# Nanobody mutations against a bacterial carrier domain-containing protein

The target was a bacterial carrier domain-containing protein: MSYFRGVQRPELVSMEAIVKRYLSERLLIEFDGESGVDADSDLFQLGLMDSQAYVELIQFVEREFGLRFTDEELLSNVVVSLSGIVSLVSGAMDERARQNALRG

The starting binder was this nanobody, numbered sequentially along its chain: QVQLQESGGGLEQPGGSLRLSCATSGVDFNLAFIGWYRQAPGKQRELVATFLGSRSTIYADFVEGRFTISRDNAKNTVYLQMNGLRPEDTAVYYCHATVLTGSGNRGQQYWGQGTQVTVSS

Backbone model:
Amino acid sequence: MSYFRGVQRPELVSMEAIVKRYLSERLLIEFDGESGVDADSDLFQLGLMDSQAYVELIQFVEREFGLRFTDEELLSNVVVSLSGIVSLVSGAMDERARQNALRG
Amino acid sequence: QVQLQESGGGLEQPGGSLRLSCATSGVDFNLAFIGWYRQAPGKQRELVATFLGSRSTIYADFVEGRFTISRDNAKNTVYLQMNGLRPEDTAVYYCHATVLTGSGNRGQQYWGQGTQVTVSS
């Protein structure tokens, strides 16, 4: 599934802010300005995140947004950037909304 | 170049034990998910156990506490200790890594050649 123009809805700005705050406060990642790190930067290649930090980020996302990723999803759909994380979260929330509507 | 090479497979009796080894090169264990999958004839490949981080591991339900994944970072080696072997554990066991750095926006997956484990019935 592809995103139209990369900007979806005002709630995505809020998701980005929440995730960015977590990355800044927990992992001490400085976004924008003098750092040169932006929403599309590969946080692993830059040495700003490792595999354990990624697992903890996913646990935060699950708690914060009420999501549950399967083992297959975690192992096969790794994202490396802030924008990637936002896309992962929004896609999972849209899927949960579709599944809830079908359950009746 | 990422390389994964398994060893330690063989023939065992039910209730026996084996230790599989996966020698790695080109993999930083702090920047990878690394573990074991298996595939029995005519079945889909399935996860056995994997590291997701230095303190995070997953085991498939069928393991039932019988297998233990471990690693030696100094030797760049991942192990699978298999105890209480059963005939249904008969499969080719593959070392697998998702490497979280390198080219592209997504992790890259790598597979070893596999090692055969056979548990006599």

All structures and binding effects here were predicted rather than measured, and could be mistaken.

## Candidate 1: asparagine in place of Leu31, threonine in place of Phe33

These two CDR1 mutations appeared severely detrimental to predicted binding. In the starting design, the first incumbent, Leu31 lay against target Asp50, while Phe33 reached target Ser51, Tyr54, Val55, Leu75 and Val78. The candidate could not be placed reliably on the target. Threonine probably covered too little of that largely hydrophobic patch, though the asparagine may have contributed.

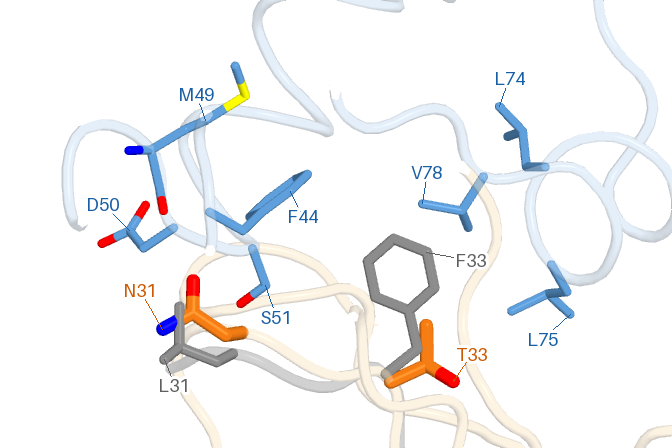
Binder Thr33 and Asn31 on the earlier pose near target Asp50, Leu75 and Val78, with old side chains gray, new ones orange and target residues blue. In every panel, a dashed line is a polar contact in that particular model; some don't hold up in repeat predictions, and the text doesn't count them.

## Candidate 2: tryptophan in place of Phe33, arginine in place of Ser56

The computed call for this pair was that binding fell sharply, and no dependable binding mode emerged. Tryptophan kept position 33 aromatic but may have been too large for the space among target Tyr54, Val55 and Leu75. Arginine also replaced the small CDR2 serine that hydrogen-bonded to target Gln52, so either mutation could have been responsible.

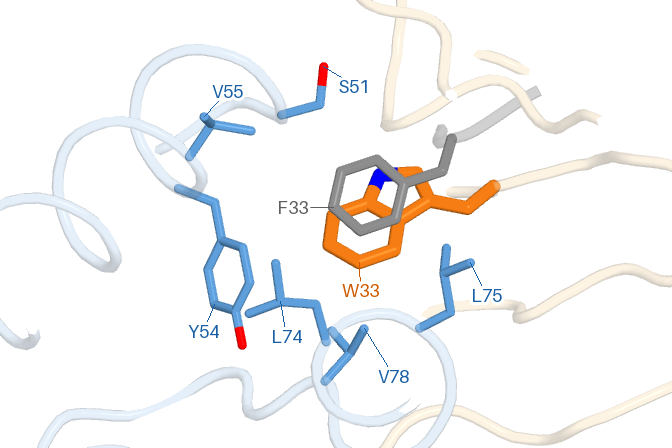
Tryptophan in place of binder Phe33, with target Tyr54, Val55 and Leu75.

## Candidate 3: glutamine in place of Phe33, methionine in place of Arg106

Introducing these mutations greatly lowered the binder's predicted affinity and left its position uncertain. Glutamine offered a polar amide to the nonpolar surface that the phenyl ring had covered. In CDR3, methionine replaced an arginine that had hydrogen-bonded to target Asn77. Both were plausible costs.

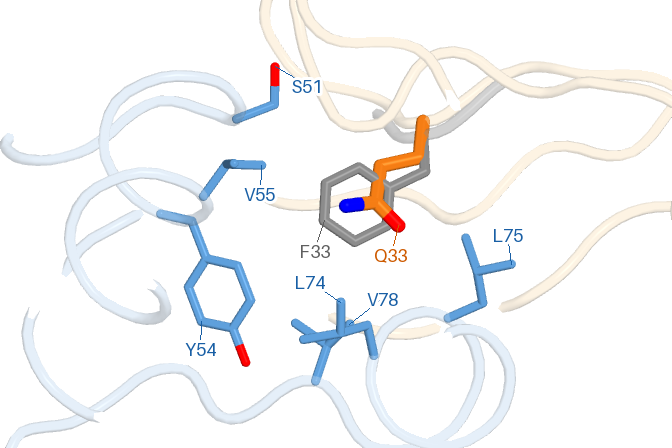
Glutamine in place of binder Phe33, laid onto the earlier pose beside target Tyr54, Leu75 and Val78.

## Candidate 4: methionine in place of Gly53, leucine in place of Ile58

With these CDR2 mutations, engagement with the target was expected to be badly impaired. Gly53 had only grazed target Ser51 and Gln52, and Ile58 had rested on target Asp71. No trustworthy complex was obtained. A methionine may have crowded the spot where glycine sat, or leucine's different branching may have fitted poorly.

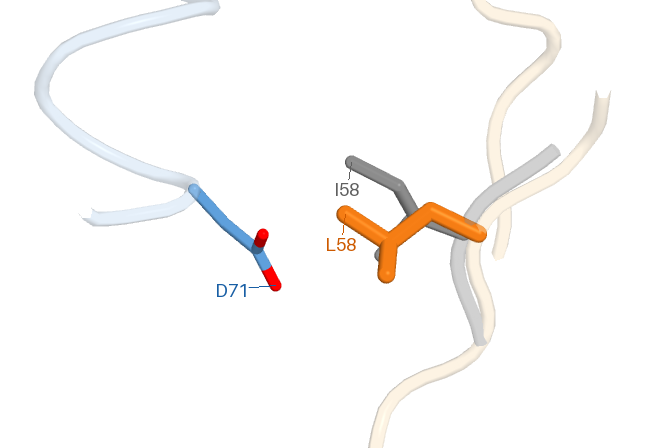
Leucine in place of binder Ile58, laid onto the earlier pose by target Asp71.

## Candidate 5: aspartate in place of Phe29, arginine in place of Thr50

This pair appeared highly damaging to modelled binding, and the nanobody found no convincing placement. Thr50 had sat against target Leu75, an unpromising neighbor for a long, charged arginine, even with target Asp71 nearby. Phe29 had merely brushed target Ser51, but its ring may have supported CDR1 from within.

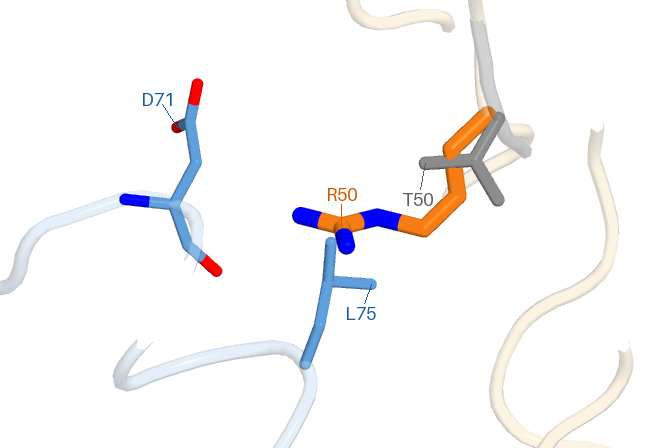
Arginine in place of binder Thr50, laid onto the earlier pose with target Asp71 and Leu75.

## Candidate 6: glycine in place of Ala32, leucine in place of Phe33

The prediction here was that binding dropped steeply, with no well-defined complex. Leucine kept position 33 hydrophobic but lacked the broad, flat face that had spanned target Tyr54, Leu75 and Val78. Ala32 had made only slight contact with target Ser51, although glycine could have loosened the loop. Every replacement of Phe33 had fared badly, but always alongside another mutation.

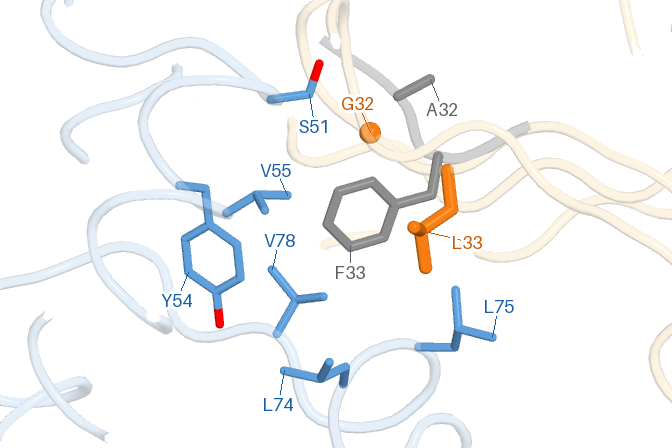
Binder Leu33 and Gly32, laid onto the earlier pose near target Ser51, Tyr54 and Leu75.

## Candidate 7: tyrosine in place of Ser54

Introducing tyrosine at binder position 54 left predicted affinity about the same. The serine had hydrogen-bonded to target Gln52 through its backbone, and the tyrosine kept that bond while also leaning on the glutamine. Framework Leu47 gained a contact with target Asp71. The main chain seemed to be what mattered here, since the extra contacts brought no clear benefit, and the incumbent stayed.

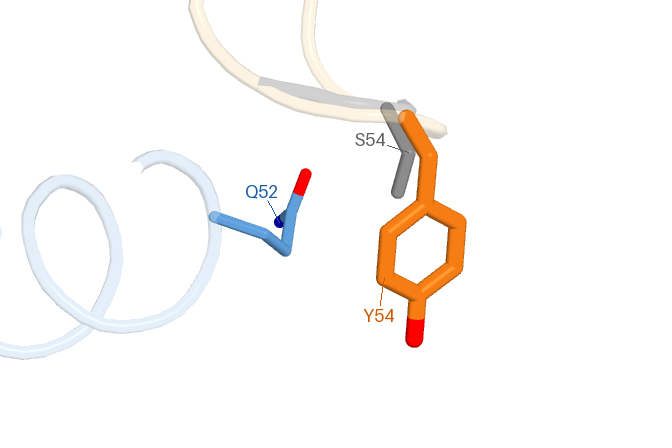
Tyrosine in place of binder Ser54, beside target Gln52.

## Candidate 8: proline in place of Ala32, proline in place of Gly104

With both prolines, the binder's engagement was predicted to suffer heavily, and its orientation became unclear. Ala32 had scarcely met target Ser51, and Gly104 had no consistent partner, so lost contacts did not explain the result. Proline restricts the backbone and removes its amide hydrogen, which could have distorted CDR1, CDR3 or both.

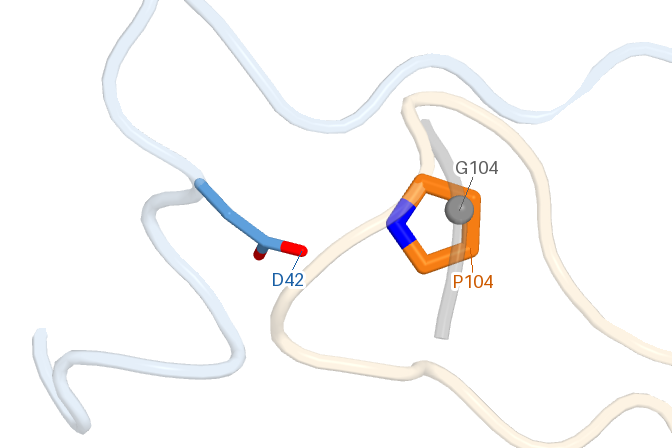
Proline in place of binder Gly104, laid onto the earlier pose with target Asp42.

## Candidate 9: proline in place of Leu52, leucine in place of Gly102

These mutations appeared very harmful to computed binding and yielded no credible arrangement. Leu52 had bridged target Val55 and Leu75; proline would reach less far and might bend CDR2. Gly102 had lightly touched target Asp42, where a bulky leucine may also have been unwelcome.

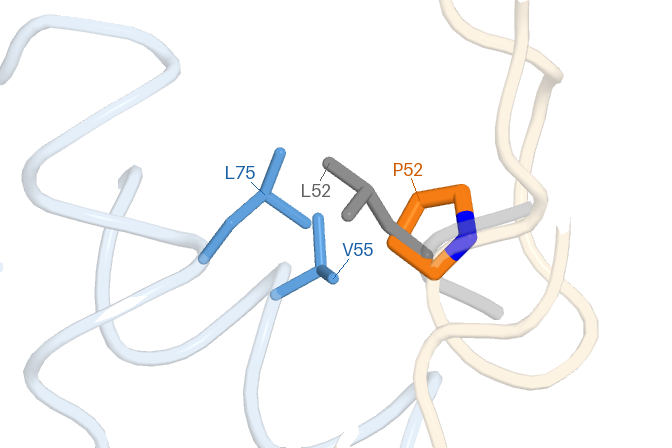
Proline in place of binder Leu52, laid onto the earlier pose near target Val55 and Leu75.

## Candidate 10: tyrosine in place of Leu31, valine in place of Asn105

The computed call for this pair was that binding stayed flat. Tyr31 retained the leucine's contact with target Asp50 and added one with target Phe44, but binder Thr101 lost its own contact with that ring, so the two changes may have cancelled. Val105, like the asparagine, only skimmed target Val78, Val79 and Val80. Neither mutation was kept.

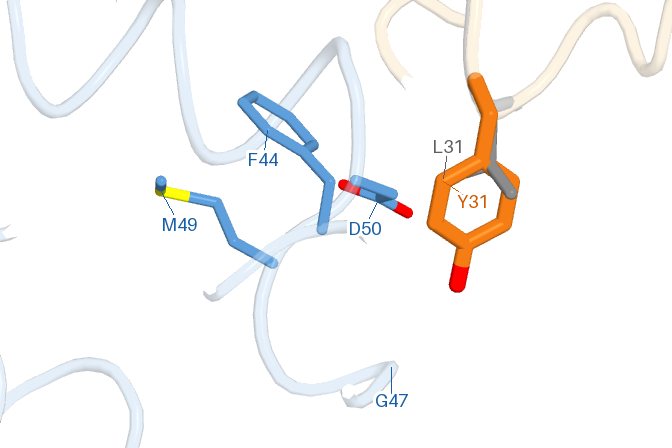
Tyrosine in place of binder Leu31, with target Phe44, Met49 and Asp50.

## Candidate 11: isoleucine in place of Leu31, isoleucine in place of Leu52

Introducing both isoleucines raised predicted affinity, and this candidate became the incumbent. Ile31 traded firm contact with target Asp50 for light contact with target Phe44, Met49 and Asp50. Ile52 kept target Val55 but let go of Leu75.

Their neighbors adjusted: binder Ser56 now met target Val55, binder Ile58 reached target Leu75, and binder Thr98 lost its hydrogen bond to the Leu75 backbone. The branched side chains may have seated the loops better, but neither could be credited alone.

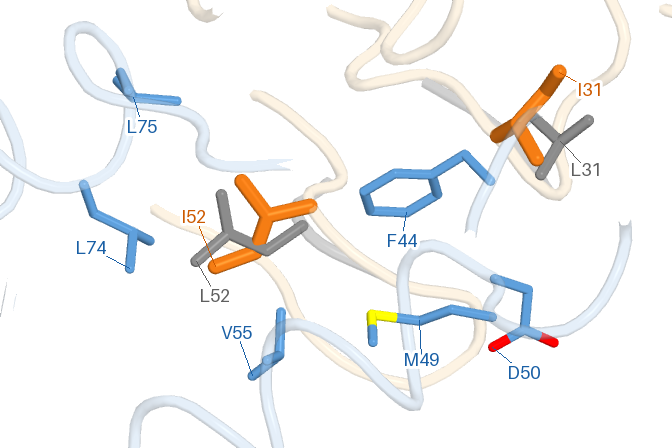
Isoleucines in place of binder Leu31 and Leu52, with target Phe44, Asp50, Val55 and Leu75.

## Candidate 12: serine in place of Ile52

With serine at binder position 52, engagement was expected to be far weaker than the incumbent's. Where isoleucine had pressed against target Val55, serine only grazed Ser51, Gln52 and Val55. Binder Ser56 and Ile58 also lost their new contacts.

Binder Phe33 gained contact with target Val55, Thr98 recovered its hydrogen bond, and Asn105 formed one with target Ser81, yet these did not compensate. This single mutation suggested that position 52 needed nonpolar bulk.

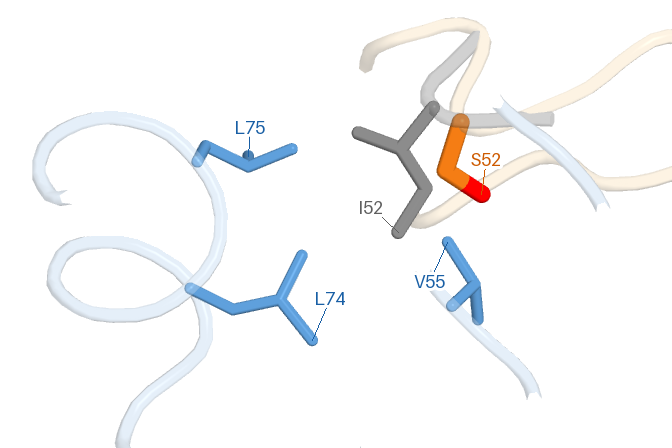
Serine in place of binder Ile52, with target Val55, Leu74 and Leu75.

## Candidate 13: valine in place of Ile58, aspartate in place of Thr101

This pair appeared strongly detrimental to predicted binding, and the nanobody docked differently. Ile58 had touched target Asp71 and Leu75, whereas Val58 lay against target Phe44. Thr101 had contacted target Phe44 and Gln45 and hydrogen-bonded to the Gln45 backbone; Asp101 ended up just within reach of target Asp71. In the old pose, the new carboxylate may have been repelled by target Asp42, or the shorter valine may have lost its hold.

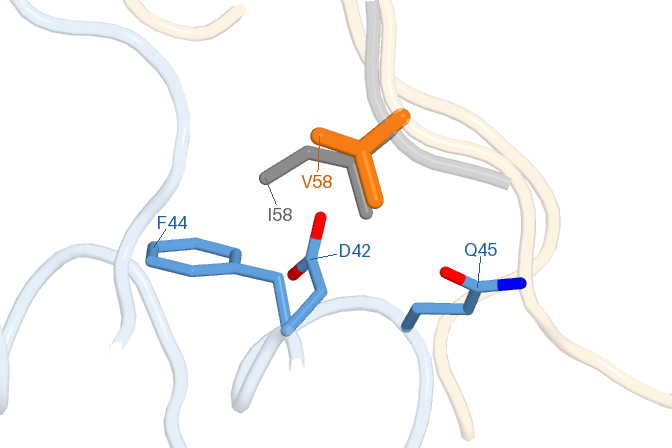
Valine in place of binder Ile58, with the old binder laid onto the new pose near target Asp42, Phe44 and Gln45.

## Candidate 14: isoleucine in place of Thr98

The prediction for this CDR3 mutation was that binding went up, and it was carried into a new incumbent. Having lost its hydrogen bond in candidate 11, Thr98 had no steady partner on the target. Isoleucine made light contact with target Leu75 and Val78. Replacing an idle hydroxyl with hydrocarbon probably suited those aliphatic neighbors, although such faint contacts may not be the whole explanation.

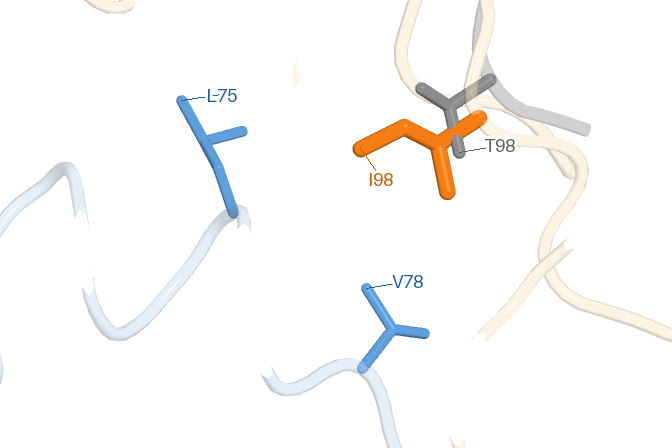
Isoleucine in place of binder Thr98, beside target Leu75 and Val78.

## Candidate 15: tryptophan in place of Arg106

Introducing tryptophan here cut the binder's modelled affinity drastically, leaving no reliable docking. In the incumbent, Arg106 shared a main-chain hydrogen bond with target Val78. Tryptophan could in principle make the same bond, so that contact alone did not explain the loss. The rigid indole may have disturbed the loop, or the arginine's charge may have helped, which would also fit the methionine in candidate 3.

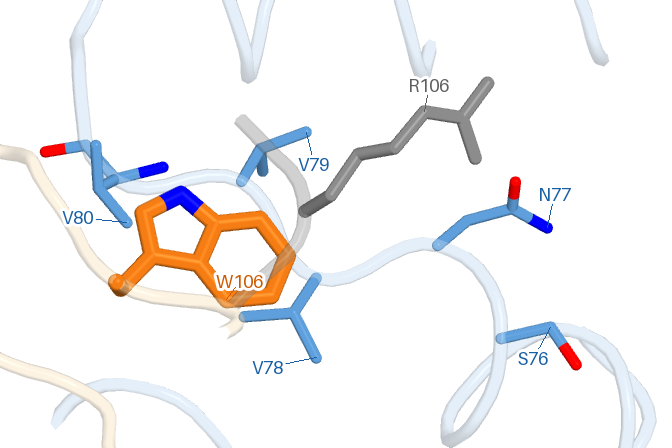
Tryptophan in place of binder Arg106, laid onto the earlier pose along target Asn77, Val78 and Val79.

## Candidate 16: alanine in place of Ser54, threonine in place of Ile58

With these mutations, predicted engagement was severely impaired, and the complex was poorly defined. Alanine should have been able to keep the backbone bond from position 54 to target Gln52, as tyrosine had. Suspicion therefore fell more on threonine, smaller and more polar than the isoleucine that had covered target Asp71 and Leu75, though it was never tested alone.

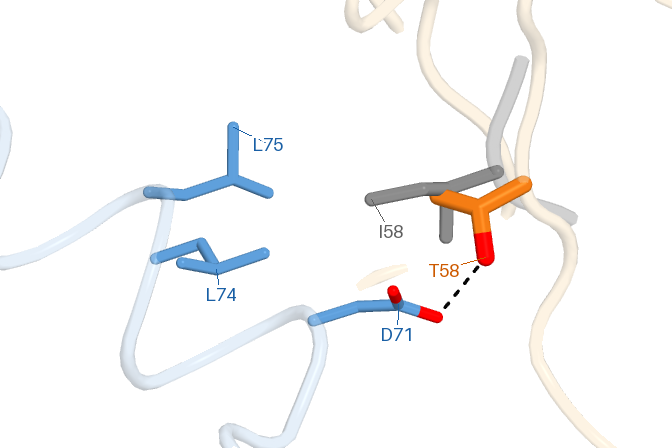
Threonine in place of binder Ile58, with target Asp71, Leu74 and Leu75.

## The resulting design

The best design overall was candidate 14, carrying isoleucine in place of Leu31, Leu52 and Thr98: QVQLQESGGGLEQPGGSLRLSCATSGVDFNIAFIGWYRQAPGKQRELVATFIGSRSTIYADFVEGRFTISRDNAKNTVYLQMNGLRPEDTAVYYCHAIVLTGSGNRGQQYWGQGTQVTVSS

It was predicted to bind far better than the starting nanobody, although its modelled interface was only moderately certain.

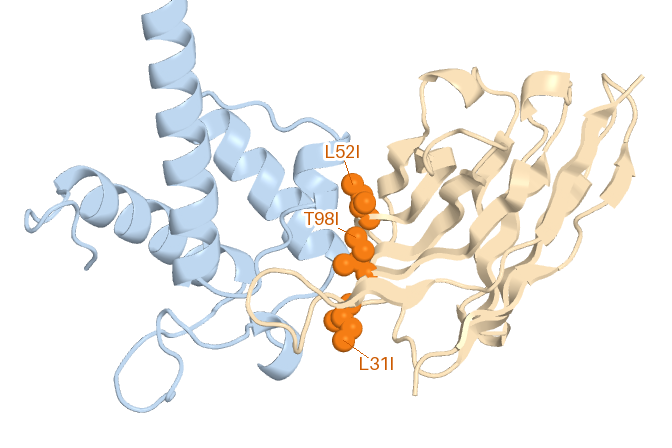
The whole final complex, target pale blue and binder pale orange, with side chains that differ from the start as orange spheres.

## What this target wants from a binder

The predictions favored close-fitting nonpolar side chains over the target's Tyr54, Val55, Leu75 and Val78. In the binder, that meant phenylalanine at 33 and isoleucine at 52, 58 and 98, with Leu47 and Thr50 also against target Leu75. Binder Ile31, Leu100 and Thr101 covered target Phe44. Single mutations supported the choices at 52 and 98, while the evidence for 31, 33 and 58 came from pairs.

Polar contacts bordered this core. Binder Asn30 hydrogen-bonded to target Ser51, binder residues 54 to 56 to target Gln52, and binder Arg55 formed a salt bridge with target Glu56. In CDR3, Thr101 and Gly102 bonded to target Asp42, Asn105 to target Ser81, and Arg106 to the backbone of target Val78.

The predictions argued most directly against serine at binder position 52 and tryptophan at 106. Less certainly, they disfavored replacing Phe33 or Ile58, putting prolines in the loops, and adding charge at 50 or 101. Tyrosine at 54, or at 31 alongside valine at 105, was tolerated but offered no predicted gain.